The target was a DUF4325 domain-containing protein from Eubacteriales.

Target sequence: MHDVKVYLEFDKMITSLAGNRLGREVYKKQIADKMTDKGVLAILPEYIEDIASSFYEGIFAELKEKYGTERAHELLSIYTNNEYINNKMNDIRETYGV

Starting antibody Fv, with heavy (HC) and light (LC) chains each numbered sequentially: VH: EVQLQESGPSLVKPSQTLSLTCSVTGDSSKKKEVSWIRKFPGNKLEYMGYILYSGSTNYHPSLKSRISITRDTSKNQYYLQLNSVTTEDTATYYCARHRGEYWGQGTSVTVSS VL: DIVLTQSPATLSVTPGDSVSLSCRASQSVIDDLHWYQQKSHESPRLLIKYADQLLSGIPSRFSGSGSGTDFTLSINSVETEDFGMYFCQQDLKWPSTFGGGTKLEIK

Predicted starting complex, target first:
């Protein structure tokens, strides 16, 4: 169970998350300093309508490098009510077996 | 380490079905995707499609009517079937994993009468 | 489909030269652009992912740059083992597509 919630913020007018560099920056600037052994629940703003695999891979990249893929996904979870985004994140995880 | 190996016939006649097998070995034989890519004479690469561990597939639109990618998870094998081949399907066929981080050695297929 | 145009088609150089290979996309791929090397009789090898992220084990003389539609692979001081084909690939929009390749050959 994650013990920290982080409400992610993005530049004005962003409704689609894409870009590996953006994902890495979001982790570094908004999540990294709040990470604990029990992990972080990162909450997407409701105005986000889509997520690309490049962004998803970017936001997990530092955790994967430090702890491996399985532990990275234990430490960070991304929350949204948007079922389309949830399905895309599931497909991305299947590529890596998580 | 992940190792991928393609196998199948090197010569197929026009109008027949091309069937290839990708055998995956190594510690990373877990629930991961497998892709098929081919390289035509003249060095043109085409991403033919992929299969997820769930069995979900996605195919290149130009191939969708005649391609099938399947798998047998108990054997850790992945299969490409391409129906109604023509000489235009002459290529080296590769399987790959991790979005191109691991590739098989490739198998050359000639379609000729 | 997103078309990737690589130039030049062939680049003839002497070992020790520094070179740049171009990949231009027909529409923005953001940073979802990847570079492969393929030497004679070998499988493609991923060199760079997401425009500028060098894979582990790839020599530091390789680097990538660009975003959007214009991308560059640079080789600083070409070595004899670098001769072969170089391909770019976009994976932002399905179907994933490859460029036509640049042949790097000895002068």
């Amino acid at each position: 169970m994650h013990d920290v919630k982080v409400y992610l913020e993005f530049d004005k007018m962003i409704t689609s998350l894409a870009g590996n560099r953006l994902g890495r920056e979001v982790y570094k600037k908004q999540i990294a300093d709040k990470m604990t052994d029990k992990g972080v629940l990162a909450i997407l703003p409701e105005y986000i309508e889509d997520i690309a695999s490049s962004f998803y891979e970017g936001i997990f990249a530092e955790l994967k490098e430090k702890y491996g893929t399985e532990r990275a996904h234990e430490l960070l979870s991304i929350y949204t009510n948007n079922e389309y985004i949830n399905n895309k994140m599931n497909d991305i995880r299947e590529t890596y077996g998580v | 380490e992940v190792q991928l190996q393609e196998s199948g016939p090197s010569l197929v006649k026009p109008s027949q079905t091309l069937s290839l097998t990708c055998s995956v070995t190594g510690d990373s034989s877990k629930k991961k995707e497998v892709s098929w890519i081919r390289k035509f004479p003249g060095n043109k690469l085409e991403y033919m499609g992929y299969i997820l561990y769930s069995g979900s597939t996605n195919y290149h639109p130009s191939l969708k009517s005649r391609i099938s990618i399947t798998r047998d998870t108990s054997k850790n094998q992945y299969y490409l079937q391409l129906n109604s081949v023509t000489t235009e399907d002459t290529a080296t066929y590769y399987c790959a994993r991790h979005r191109g981080e691991y590739w098989g050695q490739g198998t050359s297929v000639t379609v000729s009468s | 489909d997103i078309v990737l145009t690589q130039s030049p088609a062939t680049l003839s150089v002497t070992p020790g030269d520094s070179v740049s290979l171009s990949c231009r996309a027909s529409q923005s791929v953001i940073d979802d652009l990847h570079w492969y090397q393929q030497k004679s009789h070998e499988s493609p090898r991923l060199l760079i992912k997401y425009a500028d992220q060098l894979l582990s084990g790839i020599p530091s003389r390789f680097s990538g740059s660009g975003s959007g539609t214009d991308f560059t692979l640079s080789i600083n001081s070409v070595e004899t083992e670098d001769f072969g084909m170089y391909f770019c690939q976009q994976d932002l929009k399905w179907p994933s597509t490859f460029g036509g390749g640049t042949k790097l050959e000895i002068k």

All structures and binding effects below were predicted from modelled complexes, and none was measured.

## Mutant 1: HC 32, HC 54, LC 50

This mutant had aspartate in place of HC Lys32, phenylalanine in place of HC Ser54 and aspartate in place of LC Tyr50. The lysine (CDR-H1) had rested against target Tyr96, and the serine (CDR-H2) had hydrogen-bonded to target Glu94. The tyrosine (CDR-L2) had lain against target Asn20, Ser54 and Glu57, hydrogen-bonding to the glutamate.

The combination was computed to be strongly unfavorable, and no reliable binding geometry emerged. Aspartate near target Glu57 may have been repelled, and phenylalanine had no hydroxyl to offer Glu94, but the effects could not be separated.

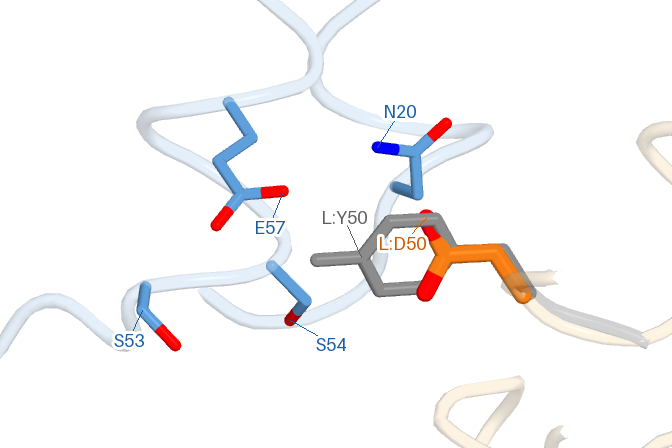
Aspartate in place of LC Tyr50, overlaid on the parent pose near target Asn20, Ser53, Ser54 and Glu57, with the old side chain gray, the new one orange and the target blue. Only one of the repeated predictions is pictured each time, with dashes for its possible hydrogen bonds; the text follows the consensus of the predictions, so the two can differ.

## Mutant 2: LC 30, LC 31, LC 32

CDR-L1 received tryptophan in place of LC Ile30, asparagine in place of LC Asp31 and leucine in place of LC Asp32. Ile30 had grazed target Ala18 and Gly19, and Asp32 had grazed target Ser54. Asp31 had sat against target Gly19 and Asn20 and hydrogen-bonded to the backbone of Asn20 and Arg21.

These changes were computed to be highly unfavorable, leaving the antibody's placement uncertain. A carboxylate suits exposed backbone NH groups where a helix begins, so neutralizing Asp31 may have been costly. The added bulk on either side could also have contributed.

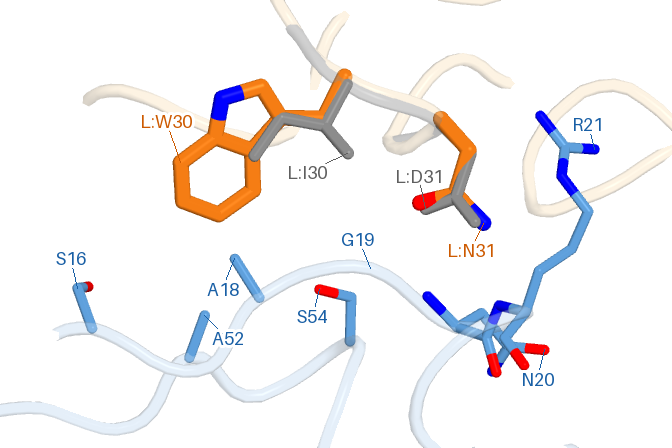
Tryptophan in place of LC Ile30 and asparagine in place of LC Asp31, superimposed on the parent pose near target Ala18, Gly19, Asn20 and Arg21.

## Mutant 3: HC 33

The only change was glutamine in place of HC Glu33, a CDR-H1 residue that had leaned on target Thr95.

It was computed to be favorable, and this mutant became the parent sequence. Gln33 kept the packing and added a hydrogen bond to Thr95, along with a backbone-to-backbone bond to the same residue. An amide can donate hydrogen bonds where a carboxylate cannot, and shedding negative charge near target Glu94 probably helped the loop settle.

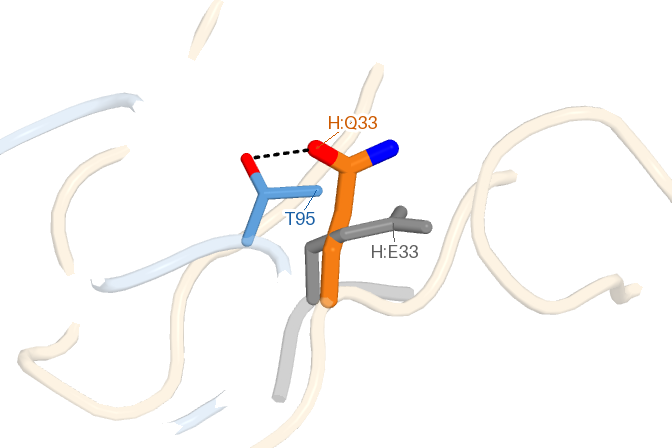
Glutamine in place of HC Glu33, beside target Thr95.

## Mutant 4: HC 33, HC 99, LC 53

Here glutamate stood in place of HC Gln33, lysine in place of HC Arg99 and glutamate in place of LC Gln53. In the parent sequence, Gln33 had packed and hydrogen-bonded against target Thr95, and Arg99 (CDR-H3) had formed a salt bridge with target Glu57. Gln53 (CDR-L2) had hydrogen-bonded to target Asn20 and Arg24.

The set was computed to be very unfavorable. HC Glu33 retained only packing, and HC Lys99 bonded to target Ser53 without the salt bridge. LC Glu53 paired with target Arg24 but let go of Asn20. Undoing the earlier gain at HC 33 likely explained part of the loss.

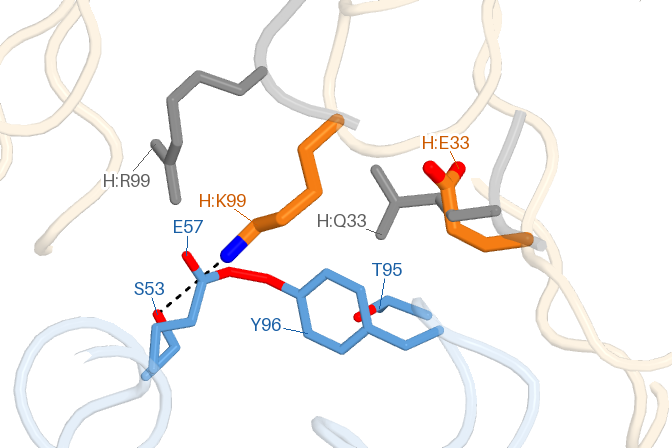
Lysine in place of HC Arg99 and glutamate in place of HC Gln33, with target Ser53, Glu57, Thr95 and Tyr96.

## Mutant 5: HC 52, LC 92

Proline was put in place of HC Leu52 and phenylalanine in place of LC Leu92. The HC leucine (CDR-H2) had pressed against target Glu94, while the LC leucine (CDR-L3) had only brushed target Ala18, Ala52 and Ser54.

The pair was computed to be unfavorable. Pro52 scarcely reached target Glu94 and Thr95, and Phe92 found no lasting contact. HC Tyr50, Ser54 and Arg99 picked up packing on target Thr95, Glu94 and Tyr96, respectively, but HC Gln33 lost its hold on Thr95. The short, rigid proline may have shifted the neighboring loops.

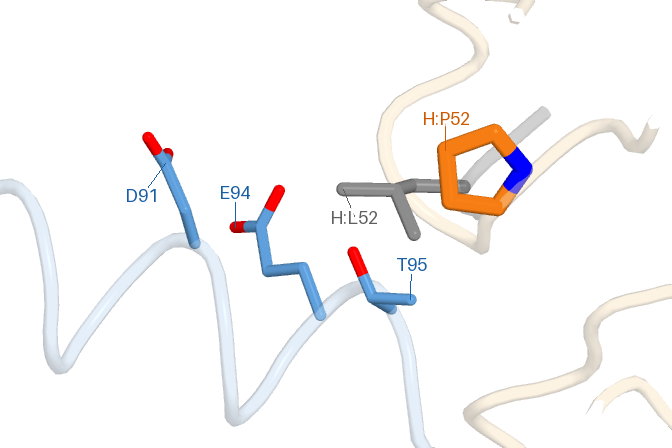
Proline in place of HC Leu52, near target Asp91, Glu94 and Thr95.

## Mutant 6: HC 32, LC 30

This mutant carried serine in place of HC Lys32, which had lain along target Tyr96, and phenylalanine in place of LC Ile30, which had packed against target Ala18.

The computed effect was strongly unfavorable. Ser32 made only glancing contact with target Thr95 and Tyr96, and Phe30 still rested on Ala18. These modest differences did not explain so large a loss.

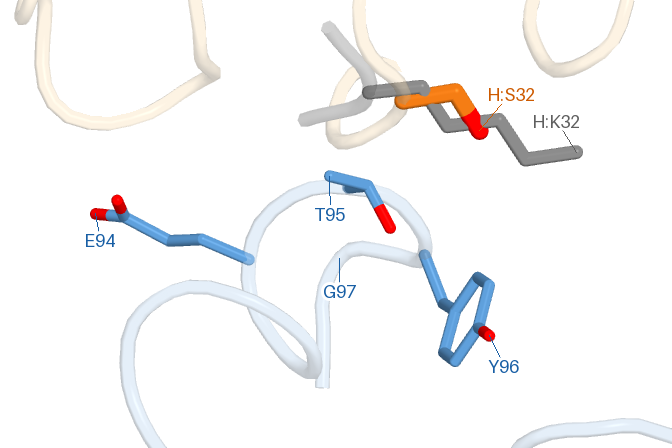
Serine in place of HC Lys32, with target Glu94, Thr95, Tyr96 and Gly97.

## Mutant 7: HC 52, LC 50, LC 92

The changes were arginine in place of HC Leu52, glutamine in place of LC Tyr50 and valine in place of LC Leu92. Leu52 had covered target Glu94, and Leu92 had been at the fringe of the interface. Tyr50 had spanned target Asn20, Ser54 and Glu57, with a hydrogen bond to the last.

Together they were computed to be highly unfavorable, and the complex had no dependable pose. Glutamine could hydrogen-bond but lacked the tyrosine's broad, flat face, a plausible cause that the other changes left unproven.

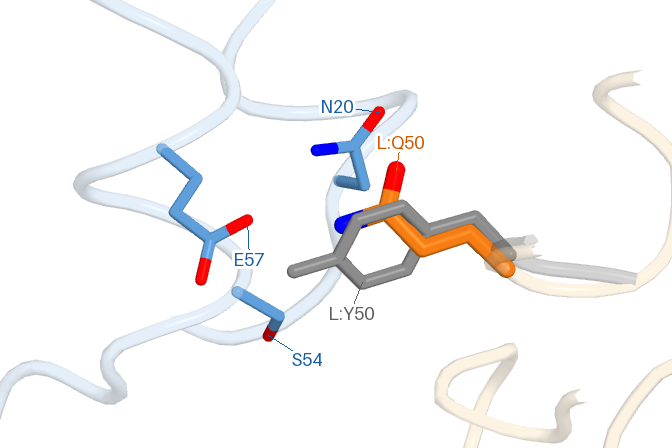
Glutamine in place of LC Tyr50, overlaid on the parent pose near target Asn20, Ser54 and Glu57.

## Mutant 8: HC 32, HC 52, LC 92

Arginine went in place of HC Lys32, phenylalanine in place of HC Leu52 and isoleucine in place of LC Leu92. The old HC residues had packed against target Tyr96 and Glu94, respectively, while LC Leu92 had skimmed target Ala18, Ala52 and Ser54.

This mutant was computed to be very unfavorable. Arg32 stayed on Tyr96, Phe52 reached target Asp91 as well as Glu94, and Ile92 made no stable contact. HC Lys31 gained a backbone bond to target Gly97, but the one between HC Gln33 and target Thr95 disappeared. The larger side chains may have pushed CDR-H1 out of register.

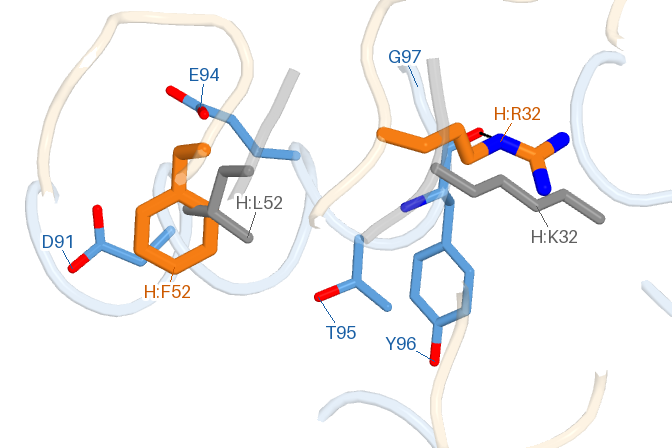
Phenylalanine in place of HC Leu52 and arginine in place of HC Lys32, with target Asp91, Glu94, Thr95, Tyr96 and Gly97.

## Mutant 9: HC 54

Asparagine was tried in place of HC Ser54, which had hydrogen-bonded to target Glu94.

On its own, this change was computed to be strongly unfavorable. Asn54 packed against Glu94 without bonding to it, and HC Gln33 lost its hydrogen bonds to target Thr95. A small hydroxyl apparently fitted where a longer amide did not, and the disturbance seemed to spread to CDR-H1.

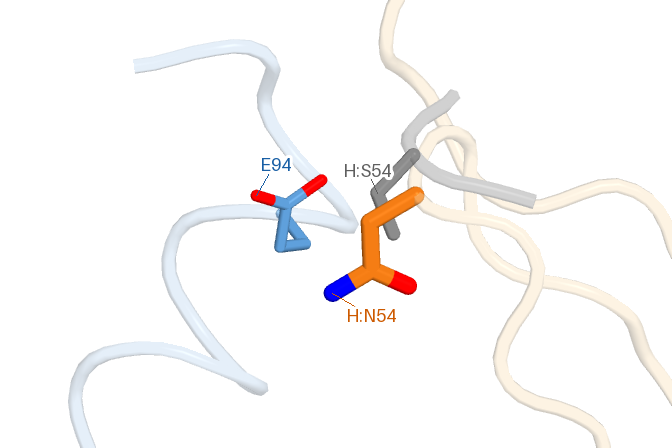
Asparagine in place of HC Ser54, beside target Glu94.

## Mutant 10: HC 54, LC 50

Glycine in place of HC Ser54 was combined with threonine in place of LC Tyr50. The serine had bonded to target Glu94. The tyrosine had bonded to target Glu57 and packed across it, Asn20 and Ser54.

The result was computed to be highly unfavorable. Gly54 bonded to Glu94 through its backbone, and Thr50 touched only Asn20. LC Gly66 gained a backbone bond to target Arg21, while LC Gln53 lost its bond to Asn20. Threonine was probably too short to replace the ring, though the missing serine hydroxyl may also have mattered.

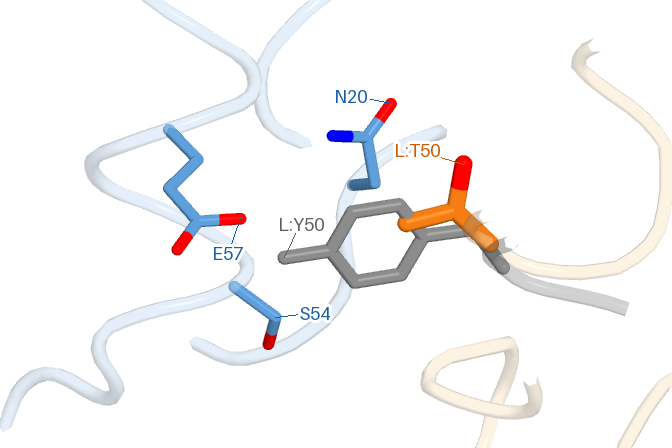
Threonine in place of LC Tyr50, with target Asn20, Ser54 and Glu57.

## Mutant 11: LC 50

This mutant had only arginine in place of LC Tyr50, whose ring had rested on target Asn20, Ser54 and Glu57 and whose hydroxyl could serve its bond to Glu57.

The change was computed to be very unfavorable, with no trustworthy pose. Although arginine could in principle pair with Glu57, charge did not make up for the tyrosine. Along with the aspartate, glutamine and threonine mutants, this suggested that the site depended on the ring's shape.

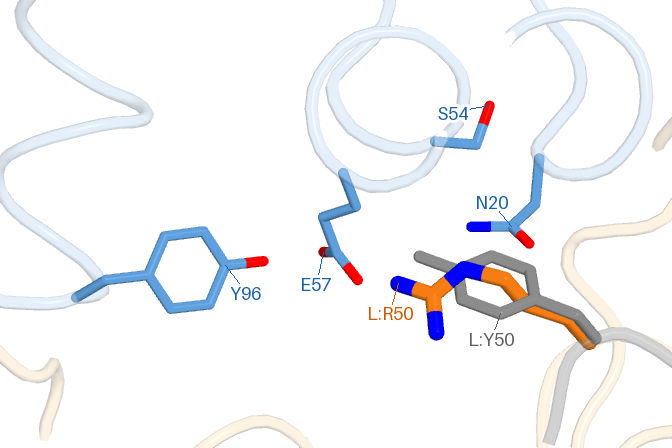
Arginine in place of LC Tyr50, superimposed on the parent pose near target Asn20, Ser54, Glu57 and Tyr96.

## Mutant 12: HC 32, HC 52, LC 92

Leucine was placed in HC Lys32's position, with threonine in place of HC Leu52 and phenylalanine in place of LC Leu92. Lys32 had contacted target Tyr96 and Leu52 target Glu94, whereas Leu92 had met the target only lightly.

These changes were computed to be strongly unfavorable. Neither Leu32 nor Phe92 held a contact, and Thr52 merely grazed target Glu94 and Thr95. The backbone bond from HC Gln33 to Thr95 was lost again. It had also vanished with proline and phenylalanine at HC 52, hinting that leucine helped maintain it.

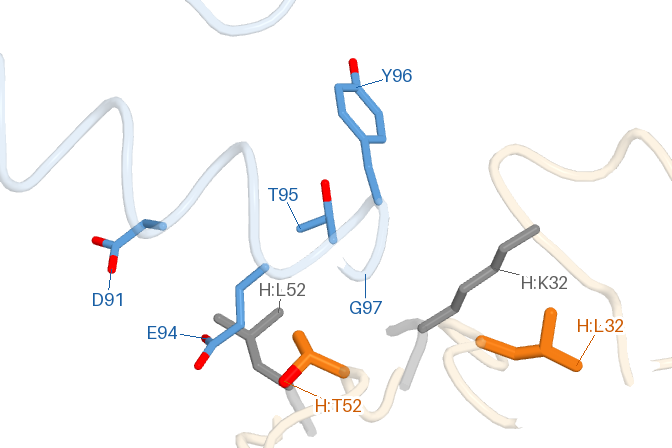
Threonine in place of HC Leu52 and leucine in place of HC Lys32, with target Asp91, Glu94, Thr95, Tyr96 and Gly97.

## Mutant 13: HC 32, LC 92

The changes were glycine in place of HC Lys32 and alanine in place of LC Leu92. The lysine had packed against target Tyr96, and the leucine had brushed target Ala18, Ala52 and Ser54.

The pair was computed to be favorable and was carried into the parent sequence. Gly32 lightly touched target Glu94 through Gly97, and Ala92 had no persistent contact. HC Arg99 gained a hydrogen bond to target Ser53 and packing on Thr95. LC Asp52 formed a salt bridge with target Arg24, while LC Gln53 lost its bonds to Asn20 and Arg24.

Glycine may have allowed a closer approach or a backbone conformation unavailable to the other residues tried there. Trimming LC 92 could equally have helped.

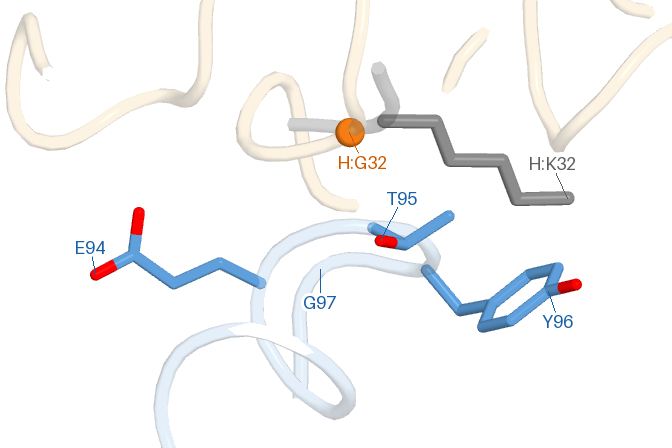
Glycine in place of HC Lys32, with target Glu94, Thr95, Tyr96 and Gly97.

## Mutant 14: HC 29, HC 56, HC 99

The HC received asparagine in place of Ser29, lysine in place of Ser56 and lysine in place of Arg99. Ser29 (CDR-H1) had just reached target Gly97, and Ser56 (CDR-H2) had made no regular contact. Arg99 had bonded to target Ser53, paired with Glu57 and packed on Thr95 and Tyr96.

Computed to be favorable, this mutant became the parent sequence. Asn29 hydrogen-bonded to target Glu70 and the backbone of Tyr96 and Gly97, and packed on Gly97. Lys56 lay against target Asp91 and formed a salt bridge with it. Lys99 kept the arginine's contacts except Tyr96, including the salt bridge it had lacked in mutant 4. The gain plausibly came from longer side chains reaching unused polar partners, although no change was tested alone.

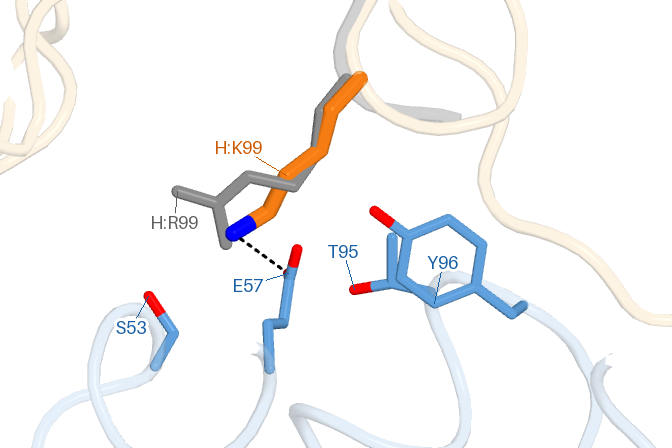
Lysine in place of HC Arg99, with target Ser53, Glu57, Thr95 and Tyr96.

## Mutant 15: HC 33, HC 56, HC 98

This mutant had glutamate in place of HC Gln33, asparagine in place of HC Lys56 and aspartate in place of HC His98. Gln33 had held target Thr95 by packing and a backbone bond, Lys56 had paired with target Asp91, and His98 (CDR-H3) had rested on target Tyr96.

The set was computed to be highly unfavorable. Glu33 kept the Thr95 contacts, but Asn56 only grazed target Glu94 and Asp98 made no steady contact. HC Asn29 lost packing on target Gly97, HC Leu52 lost Asp91, and HC Tyr53 lost its backbone bond to Glu94. LC Gln53 regained a bond to target Asn20. All three changes made the HC more negative, which likely suited this acidic surface poorly.

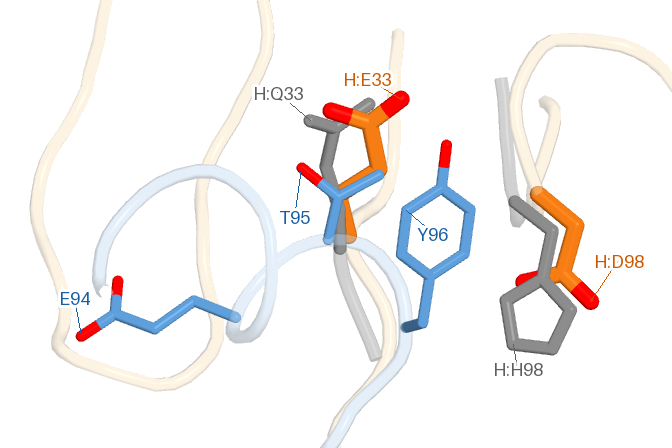
Glutamate in place of HC Gln33 and aspartate in place of HC His98, with target Glu94, Thr95 and Tyr96.

## The resulting design and the target's preferences

Mutant 14 was the best design, with a confidently modelled interface and predicted binding far more favorable than at the start. It carried HC Asn29, Gly32, Gln33, Lys56 and Lys99, together with LC Ala92.

Final sequence: VH: EVQLQESGPSLVKPSQTLSLTCSVTGDSNKKGQVSWIRKFPGNKLEYMGYILYSGKTNYHPSLKSRISITRDTSKNQYYLQLNSVTTEDTATYYCARHKGEYWGQGTSVTVSS VL: DIVLTQSPATLSVTPGDSVSLSCRASQSVIDDLHWYQQKSHESPRLLIKYADQLLSGIPSRFSGSGSGTDFTLSINSVETEDFGMYFCQQDAKWPSTFGGGTKLEIK

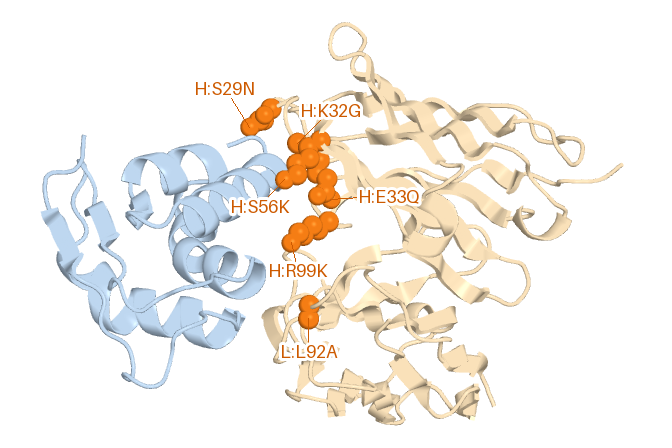
The whole final complex, with the target pale blue, the antibody pale orange and the side chains that differ from the start as orange spheres.

On the LC, the predictions favored tyrosine at position 50, lying across target Asn20, Ser54 and Glu57. The best design also kept Asp31 against the backbone of target Asn20 and Arg21, Lys49 paired with target Glu57, and Asp52 paired with target Arg24.

On the HC, they favored neutral hydrogen-bonding groups and positive charges facing the target's acidic C-terminal region. The clearest cases were glutamine at 33 for target Thr95 and serine at 54 for Glu94. Support came only from combined changes for asparagine at 29 near Glu70 and Gly97, leucine at 52 over Asp91 and Glu94, histidine at 98 on Tyr96, and lysine at 56 for Asp91. The same held for glycine at HC 32 and alanine at LC 92. At HC 99, either lysine or arginine could reach target Glu57.

The predictions argued against replacing LC Tyr50, enlarging HC Ser54 or adding negative charge to the HC loops. Mutants that broke the backbone bond between HC Gln33 and target Thr95 were all computed to be unfavorable, even when they gained contacts elsewhere.